Designing a minibinder for tRNA-specific adenosine deaminase

The chemical problem at this site is how to grip a surface that asks for several things at once. Its β-strands offer backbone groups that need hydrogen-bond partners, while its side chains mix exposed hydrophobic groups with a string of positively charged arginines. The target is a tRNA-specific adenosine deaminase from Pseudomonadota, and the binder has 90 residues. Every structure and outcome here comes from computation, and none from experiment.

The target sequence is: MSTEQTDQQWMRQALDLAQHAADLGEVPVGALVVLDGQIIGRGWNRPITGHDPCAHAEVIALREAALAVQNYRLVNADLYVTLEPCMMCAGAIVHARIRRVIYGALEPKAGALSVSFKRSRWRISITSPT

The starting binder is: QSDAEMFRELLRREAAAPPAGDTGRRVLVEQTNEDGPVSRAFNLSAARFRSFVRRARSAGLFESQDPEMQRAVAAIRRALRRLDELEANQ

Backbone model:
């Protein structure tokens, strides 16, 4: 199975977690942390039901993964999340040393406009430790 | 194998290598996927990003005629200038 097919299979499982959040009245976001082909952390969005402004799917998945490996540094792990991470979660992802983030959008794409199908964008940004 | 596929493969390999020194600076190389449901961001140390750039040059990707690759190369050049500025000001 190709890397792209494998990424899509993991994303489908993250979508199942997003559906779980939706069933509970939350914004439908799901996340997985994968290391060496194994899921080591799962999360779904629950800031409303958990009364926790930080209970985003990504943070929950990172916390579970860190406990599983007994280390906050998740070197060589990949994060799959159904929506682009917000600034809080991006900071957590970088701090956790996540190797790659694979993310999608739950909103319908803005249609298949001919202008938009040339939306391949490369963005390279540098984050400071302080 | 297209130039874009080779570029992503080089990124994947550099992201898999152990991070050098913990200066805390990370370089996020993000590609918004134009033809699929997912986008990807690669979290590299500054040293790994520079290694990626060397390998991309050696693979001929800086000479690509693909307009998307030309945009990626322009983004790389901006990031290298920014890294150089940040390191010079320390």
């Amino acid at each position: 199975m190709s890397t792209e097919q494998t990424d899509q299979q993991w994303m489908r499982q993250a979508l199942d977690l997003a559906q779980h959040a939706a069933d509970l009245g939350e914004v439908p976001v799901g996340a997985l942390v994968v290391l060496d082909g194994q899921i080591i952390g799962r999360g779904w969005n629950r800031p409303i039901t958990g009364h926790d402004p930080c209970a985003h799917a990504e943070v929950i998945a990172l916390r579970e993964a860190a406990l599983a490996v007994q280390n906050y540094r998740l070197v060589n792990a990949d994060l799959y999340v159904t929506l682009e991470p917000c600034m809080m979660c991006a900071g957590a992802i970088v701090h956790a040393r996540i190797r790659r983030v694979i993310y999608g959008a739950l909103e319908p794409k803005a249609g298949a406009l001919s202008v938009s199908f040339k939306r391949s964008r490369w963005r390279i940004s540098i984050t400071s430790p302080t | 194998q297209s130039d874009a596929e080779m570029f992503r493969e080089l990124l994947r390999r550099e992201a898999a290598a152990p991070p050098a020194g913990d200066t805390g600076r990370r370089v996020l190389v993000e590609q918004t996927n134009e033809d699929g449901p997912v986008s990807r961001a690669f979290n590299l140390s500054a040293a790994r990003f520079r290694s990626f750039v060397r390998r991309a040059r050696s693979a001929g990707l800086f000479e690509s005629q693909d307009p998307e690759m030309q945009r990626a190369v322009a983004a790389i050049r901006r990031a290298l200038r920014r890294l150089d500025e940040l390191e010079a000001n320390q």

At the start, the binder's first strand pairs with the target between Arg121 and Thr127, and its second strand between Arg99 and Tyr103. Binder helices cover the target's Trp122, Ile124 and Ile126. Each step mutates the best design so far, the incumbent, and is judged against it.

We begin with E30I and A72K, whose joint effect on predicted binding is detrimental. In the binder's first strand, Glu30 makes a salt bridge to target Arg123 and a hydrogen bond to Tyr103, and isoleucine can do neither. Ala72, in the third helix, rests on target Trp122, where a lysine may not fit. The variant has no reliable modelled pose, and either mutation could be responsible.

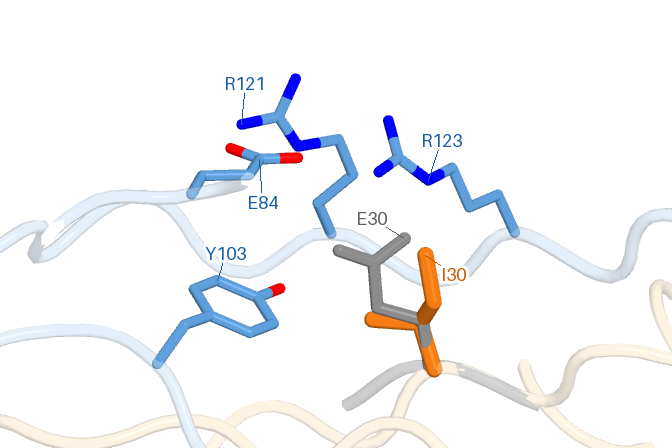
E30I is shown near target Glu84, Tyr103, Arg121 and Arg123, with the old side chain in gray, the new one in orange and target residues in blue. Only one of the repeated predictions is pictured each time, with dashes for its possible hydrogen bonds; some don't hold up in repeat predictions, and the text doesn't count them.

Carrying A41S and A75S, the binder is impaired in predicted binding. Ala41, in the second strand, shares a backbone hydrogen bond with target Val101, and Ala75, in the third helix, lies against target Ile124. Hydroxyl groups may be unwelcome beside these hydrophobic partners, though the new pose is too uncertain to tell.

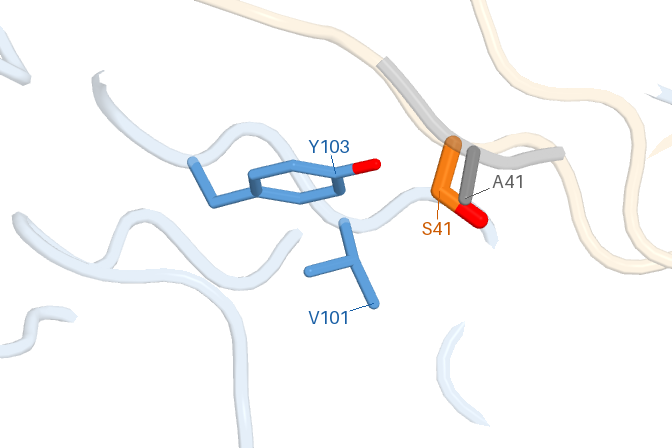
A41S is shown with target Val101 and Tyr103.

Benchmarked against the incumbent, the R78E variant ranks lower for predicted binding. Arg78, in the binder's third helix, has no lasting contact with the target, yet after the charge reversal the complex cannot be modelled with confidence. The contacts do not explain this.

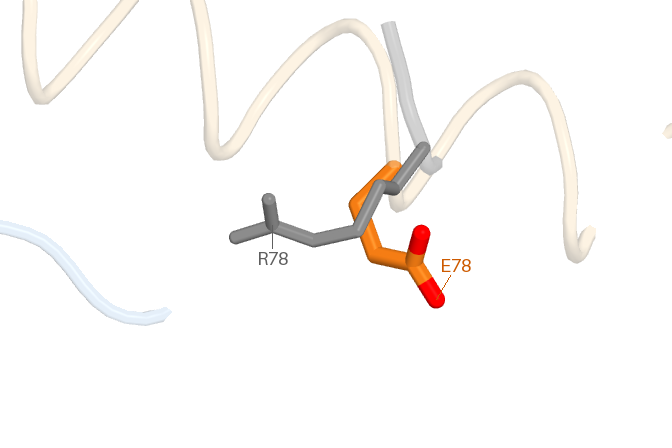
R78E is shown, with no target residue near enough to draw.

The computed effect of N43L is unfavorable. Asn43, in the binder's second strand, hydrogen-bonds to the backbone of target Ile98 and pairs, backbone to backbone, with Arg99. Leucine has no polar side-chain group for the first bond, which may matter in this design, but there is no dependable pose to check.

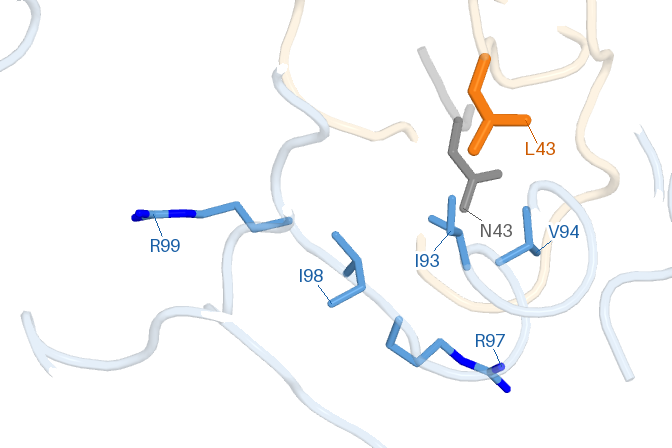
N43L is shown with target Ile93, Val94, Arg97, Ile98 and Arg99.

With T32V and F42Y, the binder is improved in predicted binding, and it becomes the incumbent. In the first strand, Val32 keeps the threonine's backbone bond to target Arg121 and adds packing on Arg123. Swapping hydroxyl for methyl plausibly suits the hydrocarbon part of that arginine. In the second strand, Tyr42 lies on target Arg100 as the phenylalanine did, and elsewhere binder Arg25 now touches target Ile126. We cannot divide the credit between the mutations.

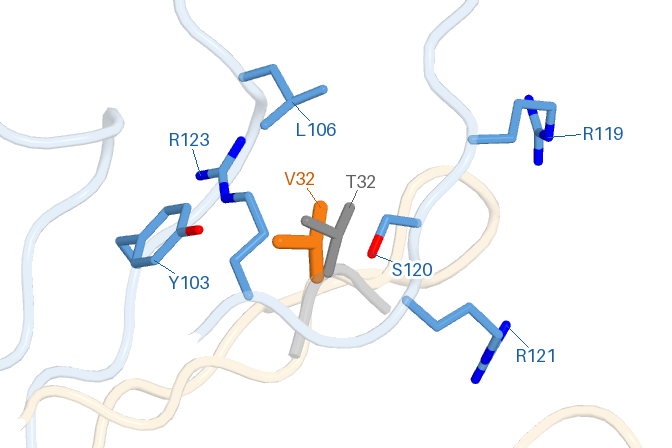
T32V is shown with target Tyr103, Arg119, Arg121 and Arg123.

The variant with E30M and R40E ranks far below the incumbent for predicted binding, and has no trustworthy pose. Methionine cannot keep the salt bridge from binder Glu30 to target Arg123. Arg40, in the second strand, pairs with target Asp7, so a glutamate there would turn attraction into repulsion. Both original residues also sit near like charges, target Glu84 and Arg100 respectively, but relieving these evidently does not compensate.

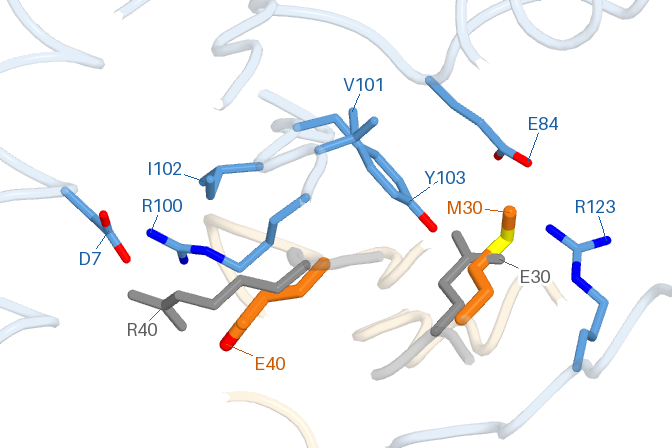
E30M and R40E are shown with target Asp7, Glu84, Arg100, Tyr103 and Arg123.

The effect of L28T on modelled binding is detrimental. Leu28, in the binder's first strand, packs against target Val94 and makes a backbone bond to Ser125. The shorter, more polar threonine may give up that packing, although its pose is too doubtful to say.

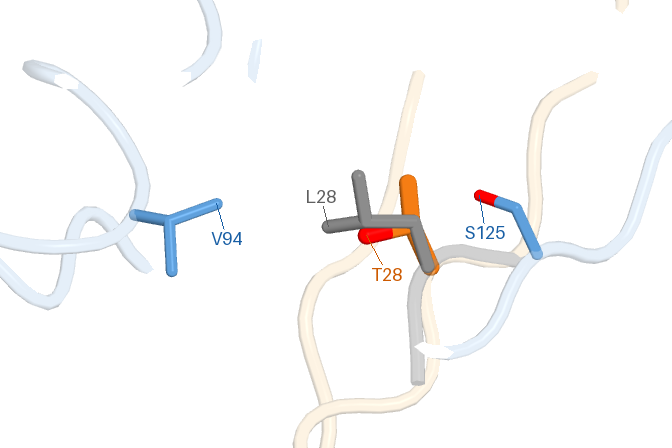
L28T is shown with target Val94 and Ser125.

Carrying R25F, the binder gains in predicted binding and takes over as the incumbent. In the loop before the first strand, Arg25 touches only target Ile126, whereas Phe25 spreads across Ile126, Ser128 and Pro129. An aromatic ring is a natural partner for isoleucine and proline, which probably explains the gain. Binder Arg8 also picks up a contact with target Trp122.

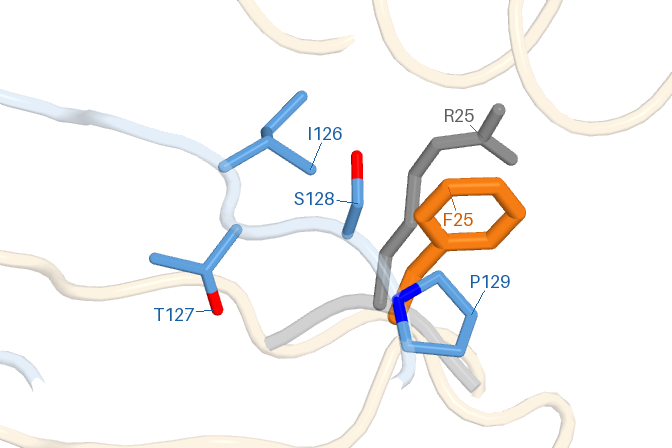
R25F is shown with target Ile126, Thr127, Ser128 and Pro129.

Against this incumbent, the variant with E30K and E68P ranks far lower for predicted binding. Binder Lys30 gains a salt bridge to target Glu84, but loses the hydrogen bond to Tyr103 and faces Arg123 with a like charge. In the third helix, Glu68 hydrogen-bonds to and packs on target Trp122, while Pro68 only grazes it and Ser120. Either loss could account for the fall.

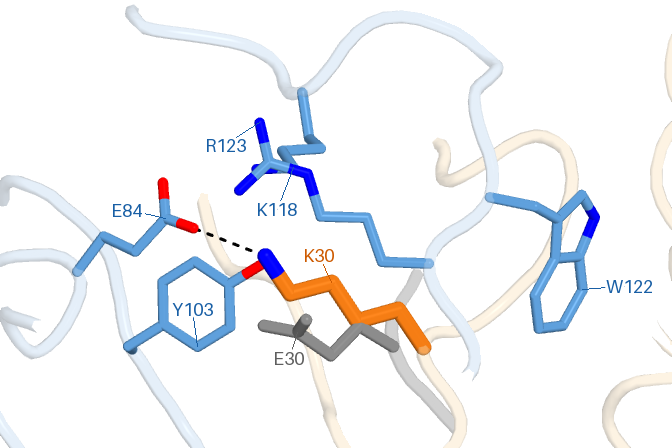
E30K is shown with target Glu84, Tyr103 and Arg123.

The predicted effect of E34D with S39I is strongly detrimental. From a binder loop, Glu34 forms salt bridges to target Arg119 and Arg121, and the shorter aspartate may not reach them. Ser39, in the second strand, pairs with and lies against target Tyr103, where isoleucine may be too bulky. With no credible pose, both explanations stay tentative.

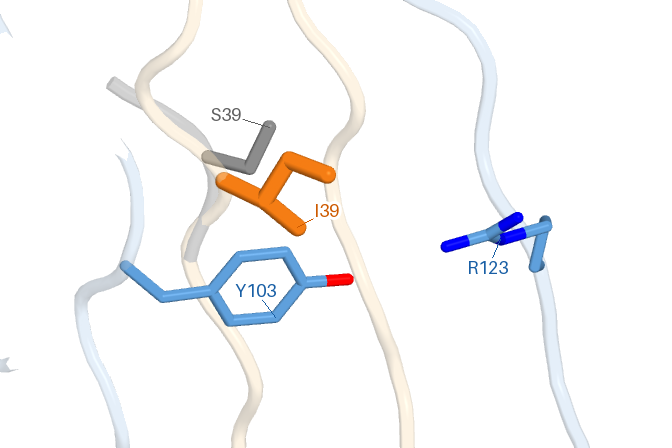
S39I is shown with target Tyr103 and Arg123.

With E68K, the binder is weaker than the incumbent in predicted binding. Lys68 packs on target Ser120, giving up the glutamate's hydrogen bond and packing with Trp122. Binder Arg8 also leaves Trp122, and binder Phe49 leaves target Ile124. Neither lysine nor proline has a side chain that accepts a hydrogen bond, which suggests that this position benefits from one that does.

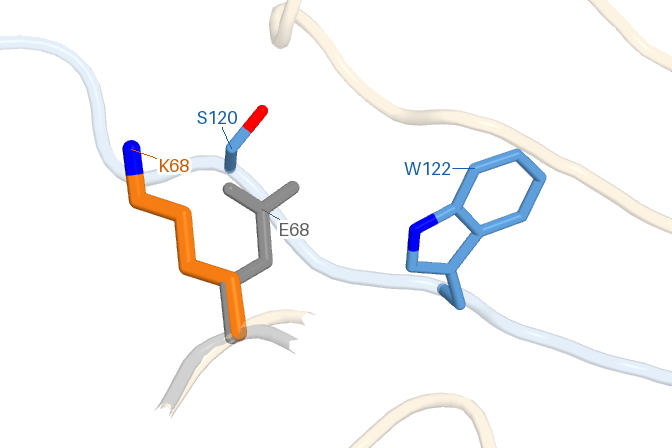
E68K is shown with target Ser120 and Trp122.

The variant combining L28T, V38L and N43L ranks higher for predicted binding and becomes the incumbent. In the loop before the binder's second strand, Val38 touches target Met11 and Ile102. The longer Leu38 keeps these and also reaches Asp7, Gln8, Gly104 and Leu106. Leu43 trades the hydrogen bond to target Ile98 for packing on Val94 and Arg99, keeping its backbone pairing. Thr28 keeps the backbone bond to target Ser125, now the leucine's only steady contact, and binder Asp35 gains target Phe117.

Recall that L28T and N43L each fared worse alone, in earlier designs. That makes the fuller packing of Leu38 a likely contributor, but V38L is not tested separately, and the mutations may depend on one another.

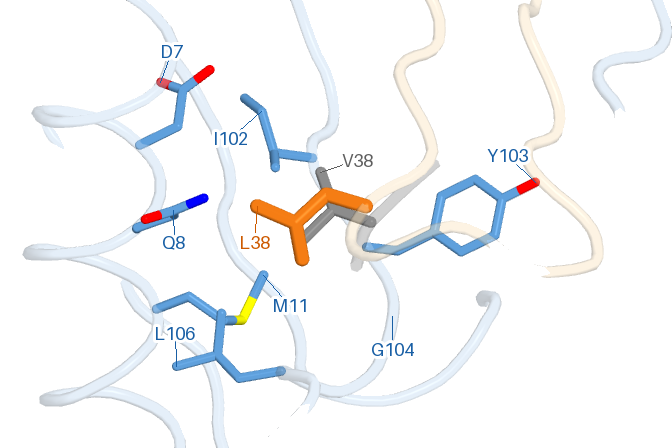
V38L is shown with target Asp7, Gln8, Met11, Ile102, Gly104 and Leu106.

The effect of R8K on computed binding is roughly neutral, so the incumbent stays. Arg8, in the binder's first helix, now only brushes target Trp122, and Lys8 has no persistent contact. The charge is conserved, and there seems to be little to lose.

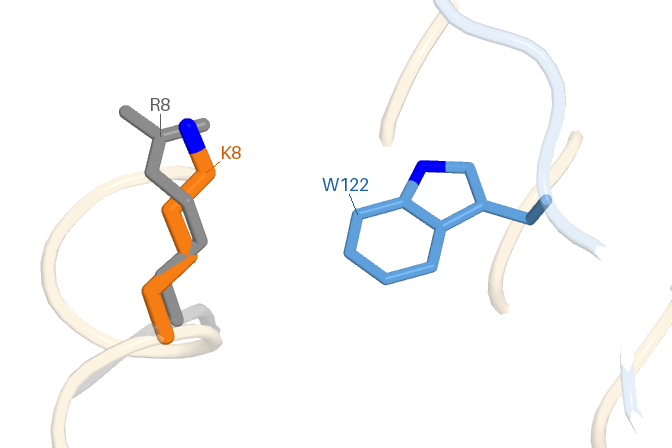
R8K is shown with target Trp122.

Carrying A41L, the binder is severely impaired in predicted binding. Leu41 keeps the backbone bond to target Val101 and adds packing on it, but binder Leu43 loses target Arg99 and binder Asp35 loses Phe117. The extra bulk probably shifts the fit, so a local gain costs contacts elsewhere.

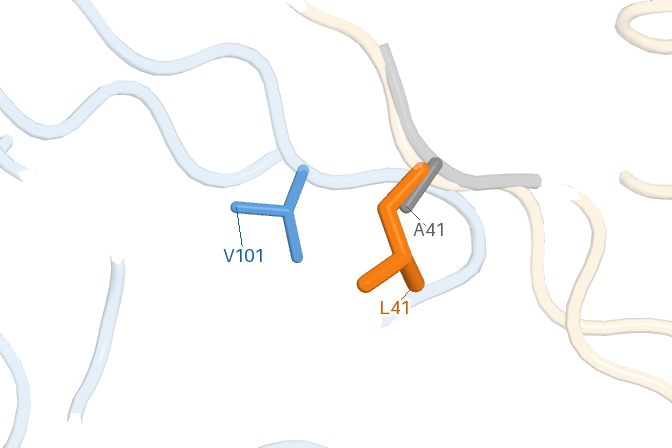
A41L is shown with target Val101.

Benchmarked against the incumbent, the variant with A16Q and V32L ranks far lower for predicted binding. Ala16, in the first helix, rests on target Arg99, while Gln16 scarcely meets Asn76. Leu32 keeps its backbone bond and packs on target Arg121 and Arg123. However, binder Glu34 loses its salt bridge to Arg121, and binder Asp35 and Leu38 lose target Phe117 and Gly104 respectively. Leucine may displace the neighboring loop, though the glutamine could share the blame.

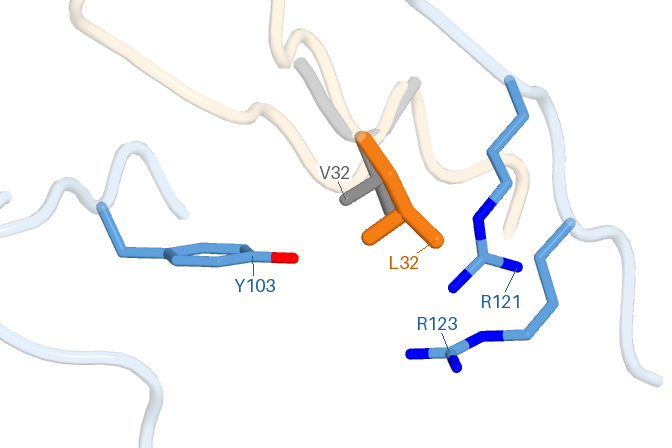
V32L is shown with target Tyr103, Arg121 and Arg123.

The combined effect of F49L, A75V and L83V on predicted binding is strongly unfavorable. Position 49, in the binder's second helix, has no steady contact before or after. In the third helix, Val83 still touches target Ile126, and Val75 extends the alanine's contact with target Ile124 to Trp122 and Arg123. Binder Val27 gains Ile126, but binder Asp35 loses a salt bridge to target Arg119, and binder Leu38 loses target Gly104 and Leu106. Crowding at position 75 is one possible cause.

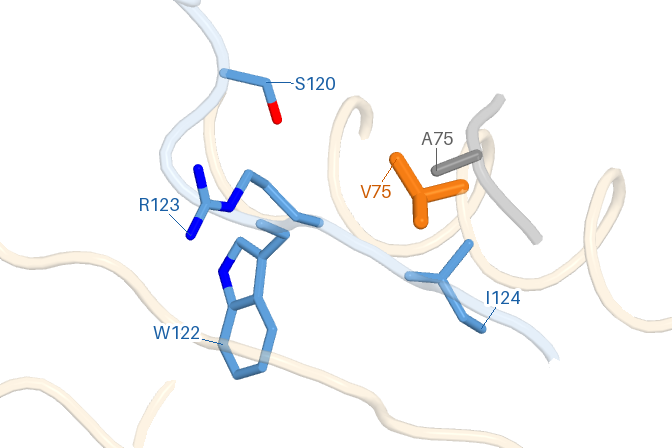
A75V is shown with target Ser120, Trp122, Arg123 and Ile124.

The best design overall therefore carries R25F, L28T, T32V, V38L, F42Y and N43L. Its predicted binding is far better than that of the start, and its interface is modelled with confidence.

Its sequence is: QSDAEMFRELLRREAAAPPAGDTGFRVTVEQVNEDGPLSRAYLLSAARFRSFVRRARSAGLFESQDPEMQRAVAAIRRALRRLDELEANQ

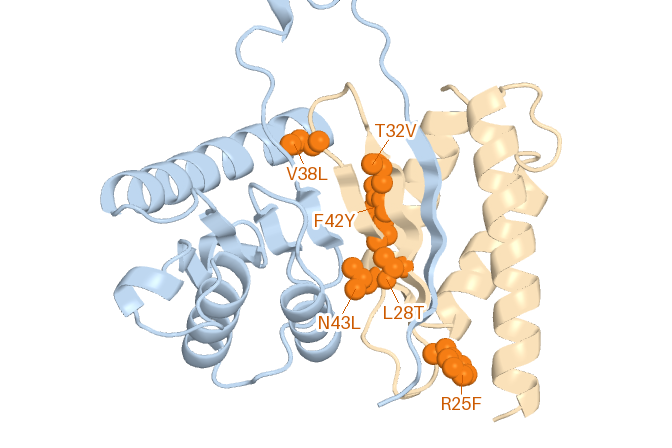
The whole final complex is shown with the target in pale blue, the binder in pale orange and the side chains that differ from the start as orange spheres.

So what does this target want? The predictions favor two binder strands paired with its backbone, and hydrophobic side chains where there is room. That means an aromatic ring at binder position 25 over target Ile126 and Pro129 and, as part of successful combinations, Leu38 against target Met11, Ile102 and Leu106, with Val32, Tyr42 and Leu43 along the strands. The binder's first and third helices should keep target Trp122, Ile124 and Ile126 covered.

They also favor keeping the binder's polar anchors: Glu68 at target Trp122 and, on evidence from paired mutations, Glu30 at Arg123 and Tyr103, Glu34 at Arg121, and Arg40 at Asp7. They argue against reversing the charge at 68 or 78, against bulk at 41 and, less certainly, against enlarging 32, 39, 72 or 75. Added packing appears to help only when the rest of the interface stays seated.